# Fitting a nanobody to a SnoaL-like protein

A histidine sits beside an aspartate in a loop near the target's C-terminus, where it offers a binder both a ring to lean against and hydrogen-bonding partners. The target is a SnoaL-like domain-containing protein from Nocardiopsis, possibly just one domain of it, and the binder is a nanobody. The structures and binding effects below may be plausible, but all are computed and none is measured.

Target sequence: MGYPAERQRDLTVSALASTIGREHIRLSYEYLNRRDVEGYASLVDPVARFRGPGPRLARGPQAAAELLIGLLPETSTHTLHRIVIEDDQAAVSGTLTTADSTGHDFVDFFSISDHGLLLSWRRFLSA

Starting nanobody: EVQLQASGGGFVQPGGSLRLSCAASGATFSNYITGWFRQAPGKEREFVSAIDSGHPERHYYADSVKGRFTISRDNSKNTVYLQMNSLRAEDTATYYCAWIDRRRLSEKNAYWGQGTQVTVSS

The two are predicted to dock like this:
Amino acid sequence: MGYPAERQRDLTVSALASTIGREHIRLSYEYLNRRDVEGYASLVDPVARFRGPGPRLARGPQAAAELLIGLLPETSTHTLHRIVIEDDQAAVSGTLTTADSTGHDFVDFFSISDHGLLLSWRRFLSA
Amino acid sequence: EVQLQASGGGFVQPGGSLRLSCAASGATFSNYITGWFRQAPGKEREFVSAIDSGHPERHYYADSVKGRFTISRDNSKNTVYLQMNSLRAEDTATYYCAWIDRRRLSEKNAYWGQGTQVTVSS
Repeated sequence: MGYPAERQRDLTVSALASTIGREHIRLSYEYLNRRDVEGYASLVDPVARFRGPGPRLARGPQAAAELLIGLLPETSTHTLHRIVIEDDQAAVSGTLTTADSTGHDFVDFFSISDHGLLLSWRRFLSA
Repeated sequence: EVQLQASGGGFVQPGGSLRLSCAASGATFSNYITGWFRQAPGKEREFVSAIDSGHPERHYYADSVKGRFTISRDNSKNTVYLQMNSLRAEDTATYYCAWIDRRRLSEKNAYWGQGTQVTVSS
């Protein structure tokens, strides 16, 4: 006698999505360092909301990429120290080094969509 | 309808190599991911590796295979390869490829191919 179909655990696709999200977060900083607007936008979810300083809110891939790249000091470079991911939330710590070799520590928070794309972003900088 | 054919499995000794192929036909999606998954008897299916069709420089690997397996794509043949080096007994499994809509990473949006058996044994 058969029994009704059980819900299939989505653990396999969940591991894929988590792996994709982690790599997309890492890759996003490579695109920022290169000022590659198109590359960055390709990592951002169509319904993303990125929160900049003050009242700035970017909606969608192109606006998010332009916001983040526009915030960067010229000739600055990100170096990542740690990426922590739990479910669909991530925290990244690192250092933003400017042209005078000054380092500014940051923590970025992301949320990640079911498709491994970046849904939200907010940066916290040391004073 | 998309049809996926995984091939290239076989028997190999520990430390050996195999190259799996996943060929797609029937339809073309501009925003999909080709993924490799494997399932050993009595175990759950697990993720192995994936490559993004729109950004083939984006390669994804499970920790258990990183450094030993390499995924690649031949755009001219709509075929994805998984080069498996330094094979271990733990890699023994049926390997499946899947074509997953990048915008909806769930099993209901995946097209699964038939599996190919990889056996690593002395």

Numbering runs sequentially along each chain, with no antibody scheme. Replacements are always in the binder, and each mutant is made from and compared with the running best, initially the starting nanobody.

At the outset, binder framework residues F37, F47 and Y60 lie against a helical stretch of the target, from T12 to H24. CDR2 reaches target L27, Y31, S42 and L43, while CDR3 meets target V13, A17 and that loop histidine, H115.

## Mutant 1: R58E, R102K, S106T

With R58E, R102K and S106T, the nanobody is predicted to bind far more weakly. In CDR2, R58 packs against target L27 and L43 and hydrogen-bonds to Y31 and S42, whereas CDR3's R102 and S106 only graze the target. The mutant has no reliable pose, but swapping a long, positive hydrogen-bond donor for a shorter, negative acceptor is a plausible cause.

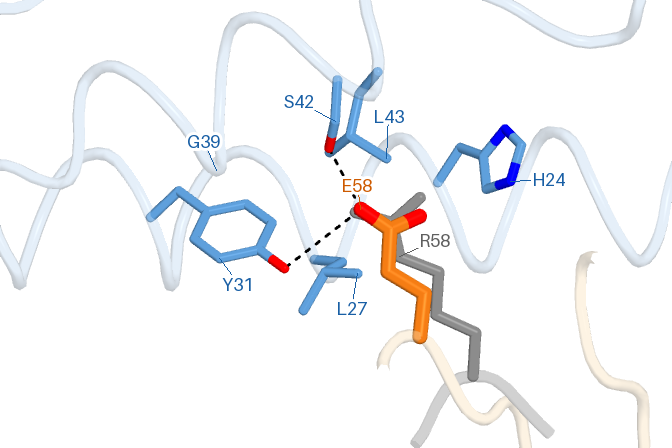
R58E near target L27, Y31, S42 and L43, with the old side chain gray, the new one orange and target residues blue. In every panel, a dashed line is a polar contact in that particular model; the discussion ignores those that don't recur across predictions.

## Mutant 2: H59T, L105E

H59T with L105E gives a much poorer predicted binder. CDR2's H59 hardly reaches target E23, but CDR3's L105 rests on target A17 and H115, with a backbone hydrogen bond to the latter. No placement of the mutant is trustworthy. Glutamate may be costly here because it puts a charge where leucine offers a nonpolar surface.

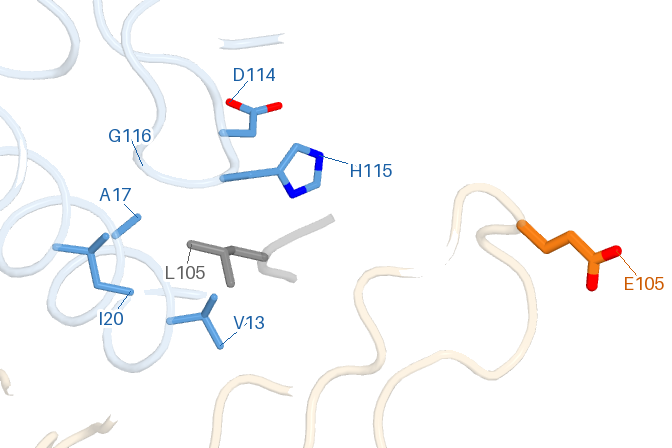
L105E, laid onto the earlier pose, near target A17 and H115.

## Mutant 3: I33V, I100P

Together, I33V and I100P are predicted to weaken binding greatly. I33 in CDR1 and I100 in CDR3 only brush target I20 and L16, respectively, so their contacts hardly explain why the pose becomes uncertain. Proline restricts the backbone and lacks an amide hydrogen, and it might distort the base of CDR3.

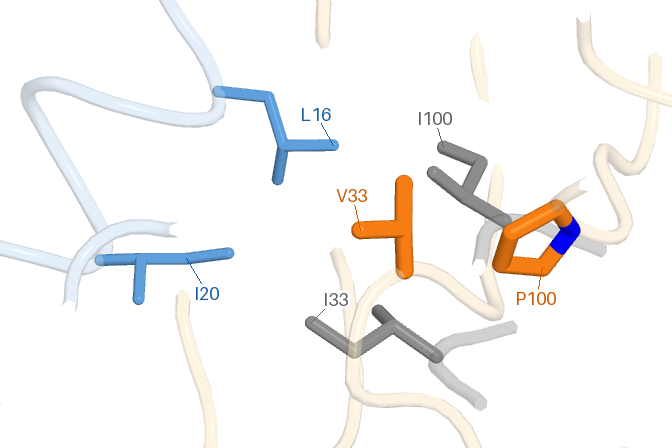
I33V and I100P, laid onto the earlier pose, near target L16 and I20.

## Mutant 4: R58Y, R102Q, E107Y

The combination of R58Y, R102Q and E107Y is a far poorer predicted binder. CDR3's E107 packs against target V13 but lies near the like-charged D10, so removing its charge might seem useful. Any benefit is hidden, since the mutant cannot be placed with confidence. A rigid tyrosine ring may fit badly where the flexible R58 reaches target S42.

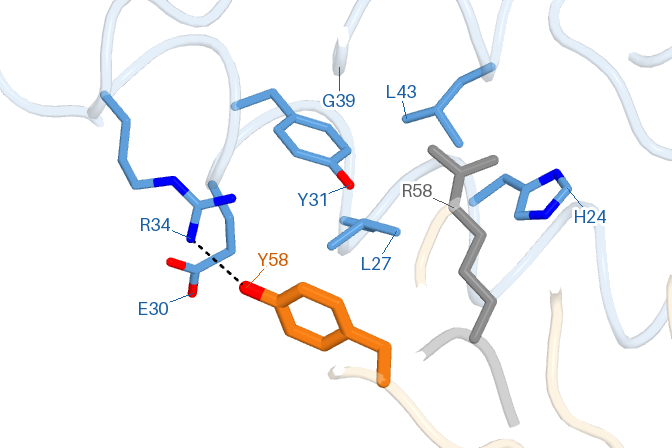
R58Y near target L27, Y31 and L43.

## Mutant 5: R104T, L105Y

Replacing two CDR3 neighbors, R104T and L105Y, is predicted to weaken binding sharply. R104 has only a glancing contact with target H115, and the mutant yields no dependable pose. Both glutamate and tyrosine at 105 now accompany large losses, suggesting that the surface by target A17 suits a compact aliphatic side chain, though neither is tested alone.

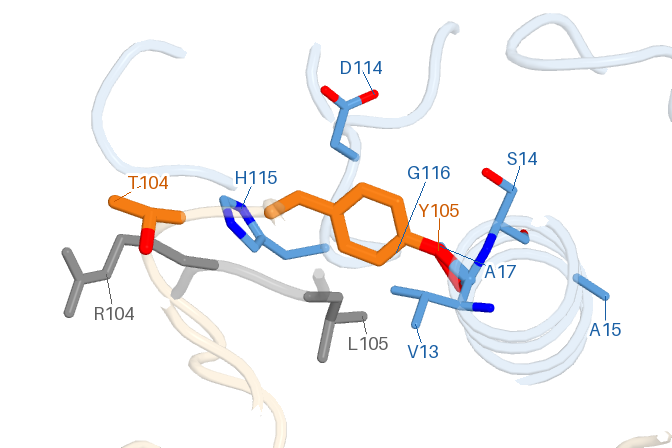
L105Y and R104T near target V13, A17 and H115.

## Mutant 6: T34M, P56V

T34M and P56V leave predicted binding about the same. Neither position, in CDR1 and CDR2 respectively, touches the target steadily before or after. The pose shifts: binder R45, S106 and K108 gain packing on target T12, D114 and V13, while R58 loses its hydrogen bond to target Y31. These changes may offset each other, and neither replacement is kept.

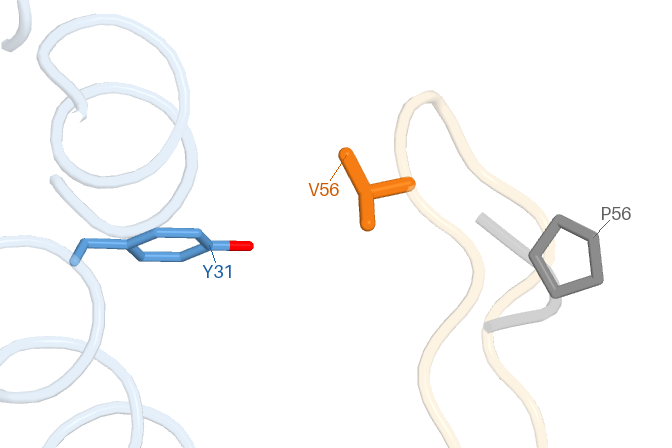
P56V near target Y31, with the old binder laid onto the new pose.

## Mutant 7: A50V, R58H, E107L

A mutant carrying A50V, R58H and E107L is predicted to bind much more weakly. CDR2's A50 lightly touches target L16, and valine might crowd it. Histidine at 58 is shorter than arginine and mostly uncharged, so it may miss target S42. Without a credible pose, neither idea can be separated from the effect of E107L.

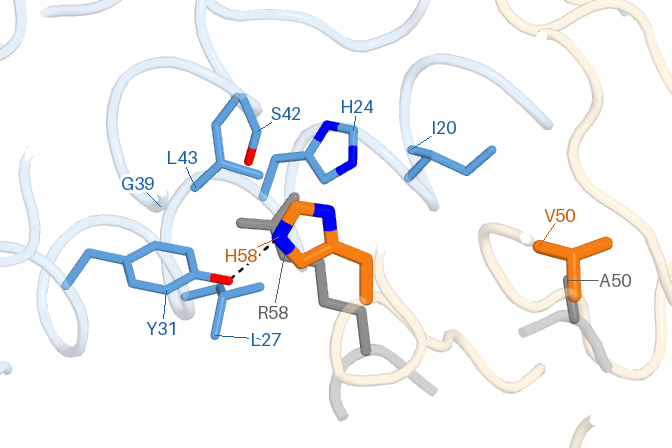
R58H and A50V near target I20, L27, S42 and L43.

## Mutant 8: R58Y, R103L

Pairing R58Y with R103L makes a far poorer predicted binder, with no well-defined pose. CDR3's R103 hydrogen-bonds to target H115 through its backbone, which leucine could in principle also do. Suspicion therefore falls more on tyrosine at 58, shared with mutant 4.

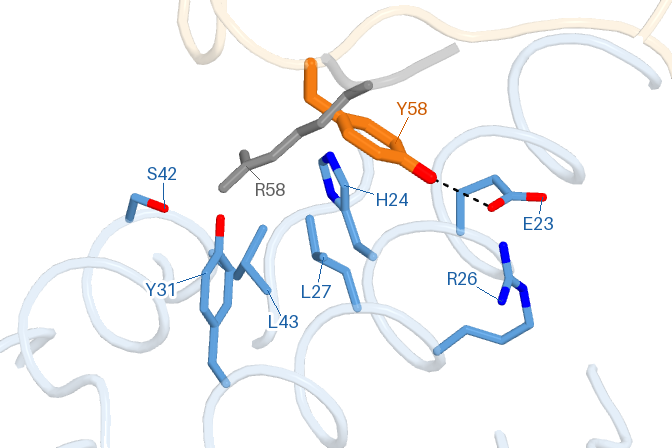
R58Y near target L27, Y31, S42 and L43.

## Mutant 9: S106R, N109W

With S106R and N109W in CDR3, the nanobody is predicted to bind more tightly. S106 only skims target V13, whereas R106 packs against target D88 and D114 and forms a salt bridge with D114. N109 has no steady contact, but W109 lies across target strand residues R7, Q8 and R9, whose long side chains can support a broad ring.

The pose shifts, bringing binder V2 and L4 onto target A5, with a backbone hydrogen bond from V2. Binder R58 loses its bond to target Y31, and L105 its packing on H115. Either replacement could drive the gain, and both enter the running best.

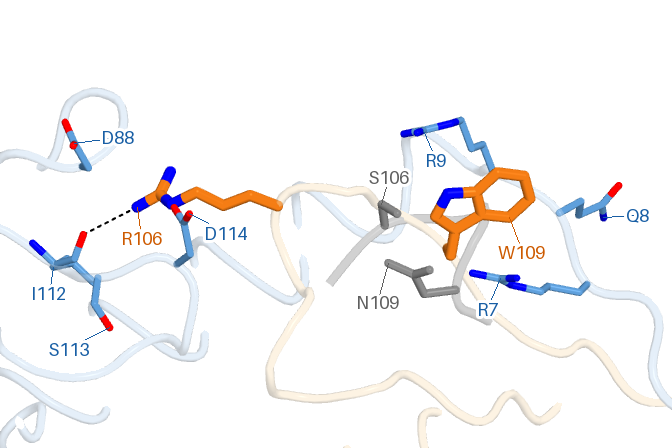
S106R and N109W near target R7, Q8, R9, D88 and D114, with the old binder laid onto the new pose.

## Mutant 10: R58A, R102I

R58A plus R102I is predicted to weaken binding severely, and the pose becomes unreliable. R102 is only on the fringe of target D114 and H115, while R58 still packs against target L27 and L43 and bonds to S42. Alanine has neither the reach nor the side-chain donor for that role.

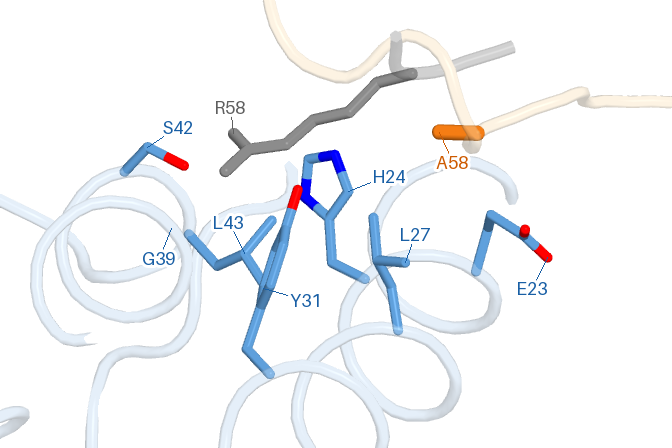
R58A near target L27, S42 and L43.

## Mutant 11: R103M, Y111R

The R103M, Y111R mutant is a poorer predicted binder. M103 improves on arginine's faint contacts, packing against target P46 and L117 and making a backbone hydrogen bond to H115. However, CDR3's Y111 packs against target R7, and R111 holds no steady contact, perhaps through charge repulsion. As the pose shifts, binder L105 regains target H115, but V2 and L4 leave A5. The losses apparently outweigh the gains.

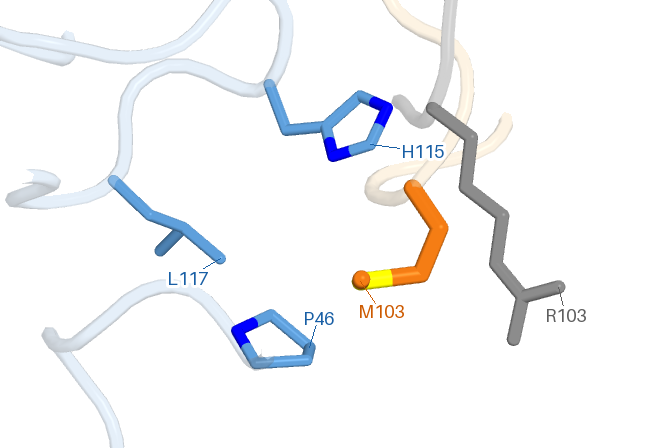
R103M near target P46, H115 and L117.

## Mutant 12: R58M, R102Y, R106I

Combining R58M, R102Y and R106I gives a much poorer predicted binder whose position on the target is unresolved. Methionine at 58 is long and flexible but cannot donate a side-chain hydrogen bond to target S42. Isoleucine at 106 cannot form the salt bridge with target D114. Either loss could matter, as could the ring at 102.

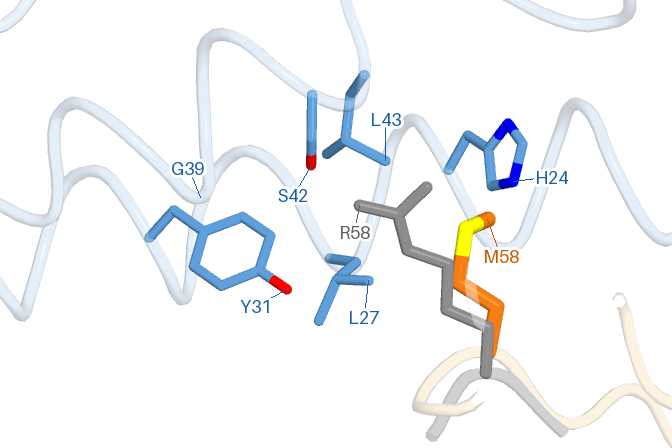
R58M, laid onto the earlier pose, near target L27, S42 and L43.

## Mutant 13: H59F, R103S, W109Q

A nanobody with H59F, R103S and W109Q is predicted to bind more weakly. F59 loses a marginal contact with target E23, and S103 stays as peripheral as arginine. Q109 hydrogen-bonds to target R7 but gives up tryptophan's packing along R7, Q8 and R9, while binder K108 leaves target L11. Broad packing at 109 seems worth more than the polar contact.

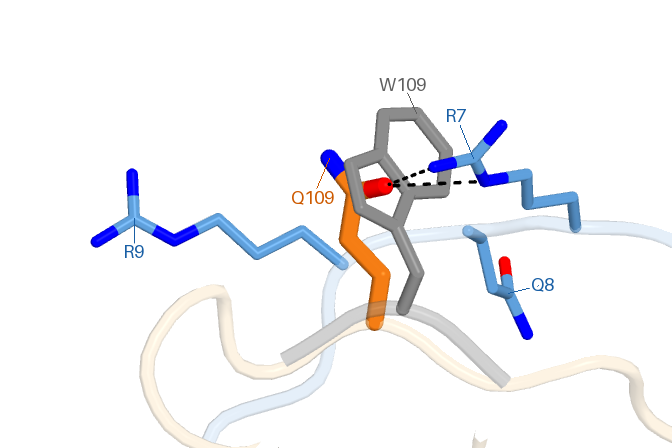
W109Q near target R7, Q8 and R9.

## Mutant 14: P56V, Y111W

P56V and Y111W together are predicted to strengthen binding. Where Y111 packs against target R7, the larger W111 also covers A5 and E6. V56 just reaches target S42, which proline does not, and binder L105 gains a backbone hydrogen bond with target D114. Tryptophan is the likelier contributor, although it is not tested alone. Both replacements join the running best.

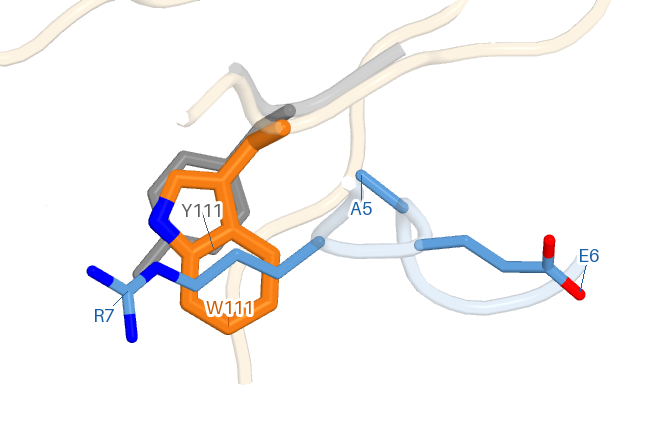
Y111W near target A5, E6 and R7.

## Mutant 15: R104W, W111E

Introducing R104W and W111E produces a far poorer predicted binder. W104 removes a like-charge approach to target R7 but makes no steady contact. E111 loses the packing on target A5, E6 and R7, and the contacts of binder V2 and L4 with A5 vanish, as does L105's bond to D114. Both charged residues tried at 111 lose contact, which suggests that ring surface matters more here than charge.

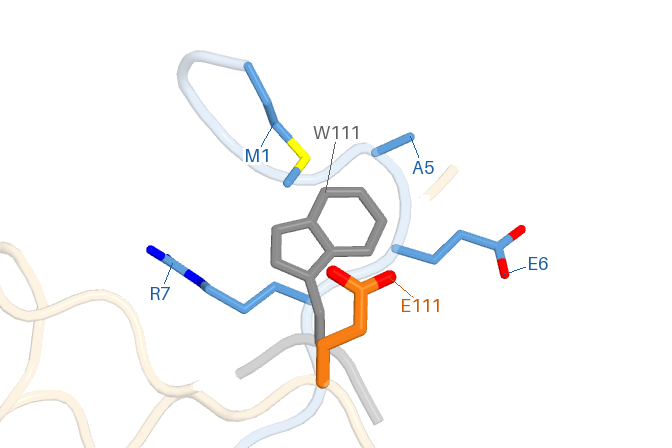
W111E near target A5, E6 and R7.

## Mutant 16: I33Y, R58K, R103A

With I33Y, R58K and R103A, the design is a better predicted binder. Y33 packs against target I20, which isoleucine only brushes. K58 keeps the hydrogen bond to target S42 and packs against L27, S42 and L43. Unlike the other replacements at 58, lysine retains arginine's long chain and positive tip, which may explain its fit.

A103 largely withdraws from target H115, but binder R102 now packs there, and V56 settles against target E38 and S42. Binder I100 and R106 lose packing on target V13 and D88, and L105 loses its bond to D114. The credit cannot be divided, and all three replacements pass into the running best.

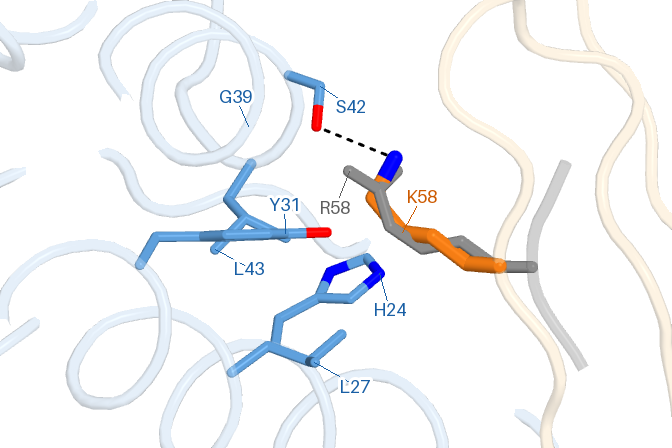
R58K near target L27, S42 and L43.

## Mutant 17: V56P, W109N, W111Y

V56P, W109N and W111Y restore three starting residues and are predicted to weaken binding greatly. P56 loses contact with target E38 and S42, and N109 packs against R7 but no longer Q8 or R9. Y111 keeps target A5 and R7, while binder Q3 and Q5 lose their packing on the target's N-terminal loop. Binder K108 gains target S14, but K66 comes near the like-charged R26. The result supports the three earlier replacements as a group.

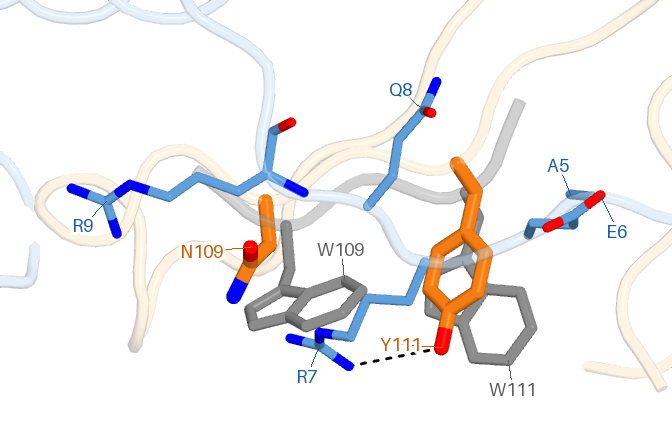
W109N and W111Y near target A5, R7, Q8 and R9.

## What this target asks of a binder

The overall best is mutant 16, carrying I33Y, P56V, R58K, R103A, S106R, N109W and Y111W. It has a confidently modelled interface and is predicted to bind far more tightly than the start.

Final nanobody: EVQLQASGGGFVQPGGSLRLSCAASGATFSNYYTGWFRQAPGKEREFVSAIDSGHVEKHYYADSVKGRFTISRDNSKNTVYLQMNSLRAEDTATYYCAWIDRARLREKWAWWGQGTQVTVSS

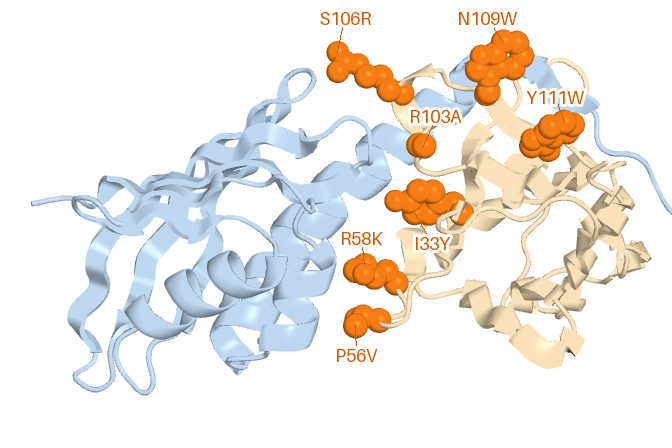
The whole final complex, with the target pale blue, the binder pale orange and side chains that differ from the start as orange spheres.

The predictions favor large aromatic residues at binder 109 and 111, covering the target from A5 to R9. Around them, binder K108, A110 and W112 form backbone hydrogen bonds with target D10, Q8 and E6, resembling paired β-strands, and the binder's N-terminus meets target Y3 and A5.

They also favor arginine at binder 106, opposite target D114, and a long, positive hydrogen-bond donor at 58, reaching past target L27 and L43 to S42. Along the target's helical face, nonpolar and aromatic side chains carry the packing: binder F37 on T12, F47, A50 and I100 on L16, and Y33, Y60 and L105 on I20.

Since every mutant combines replacements, the warnings are inferences. The predictions argue against short, acidic, aromatic or purely nonpolar residues at binder 58, glutamate or tyrosine at 105, proline at 100, smaller polar residues at 109, and a charge of either sign at 111.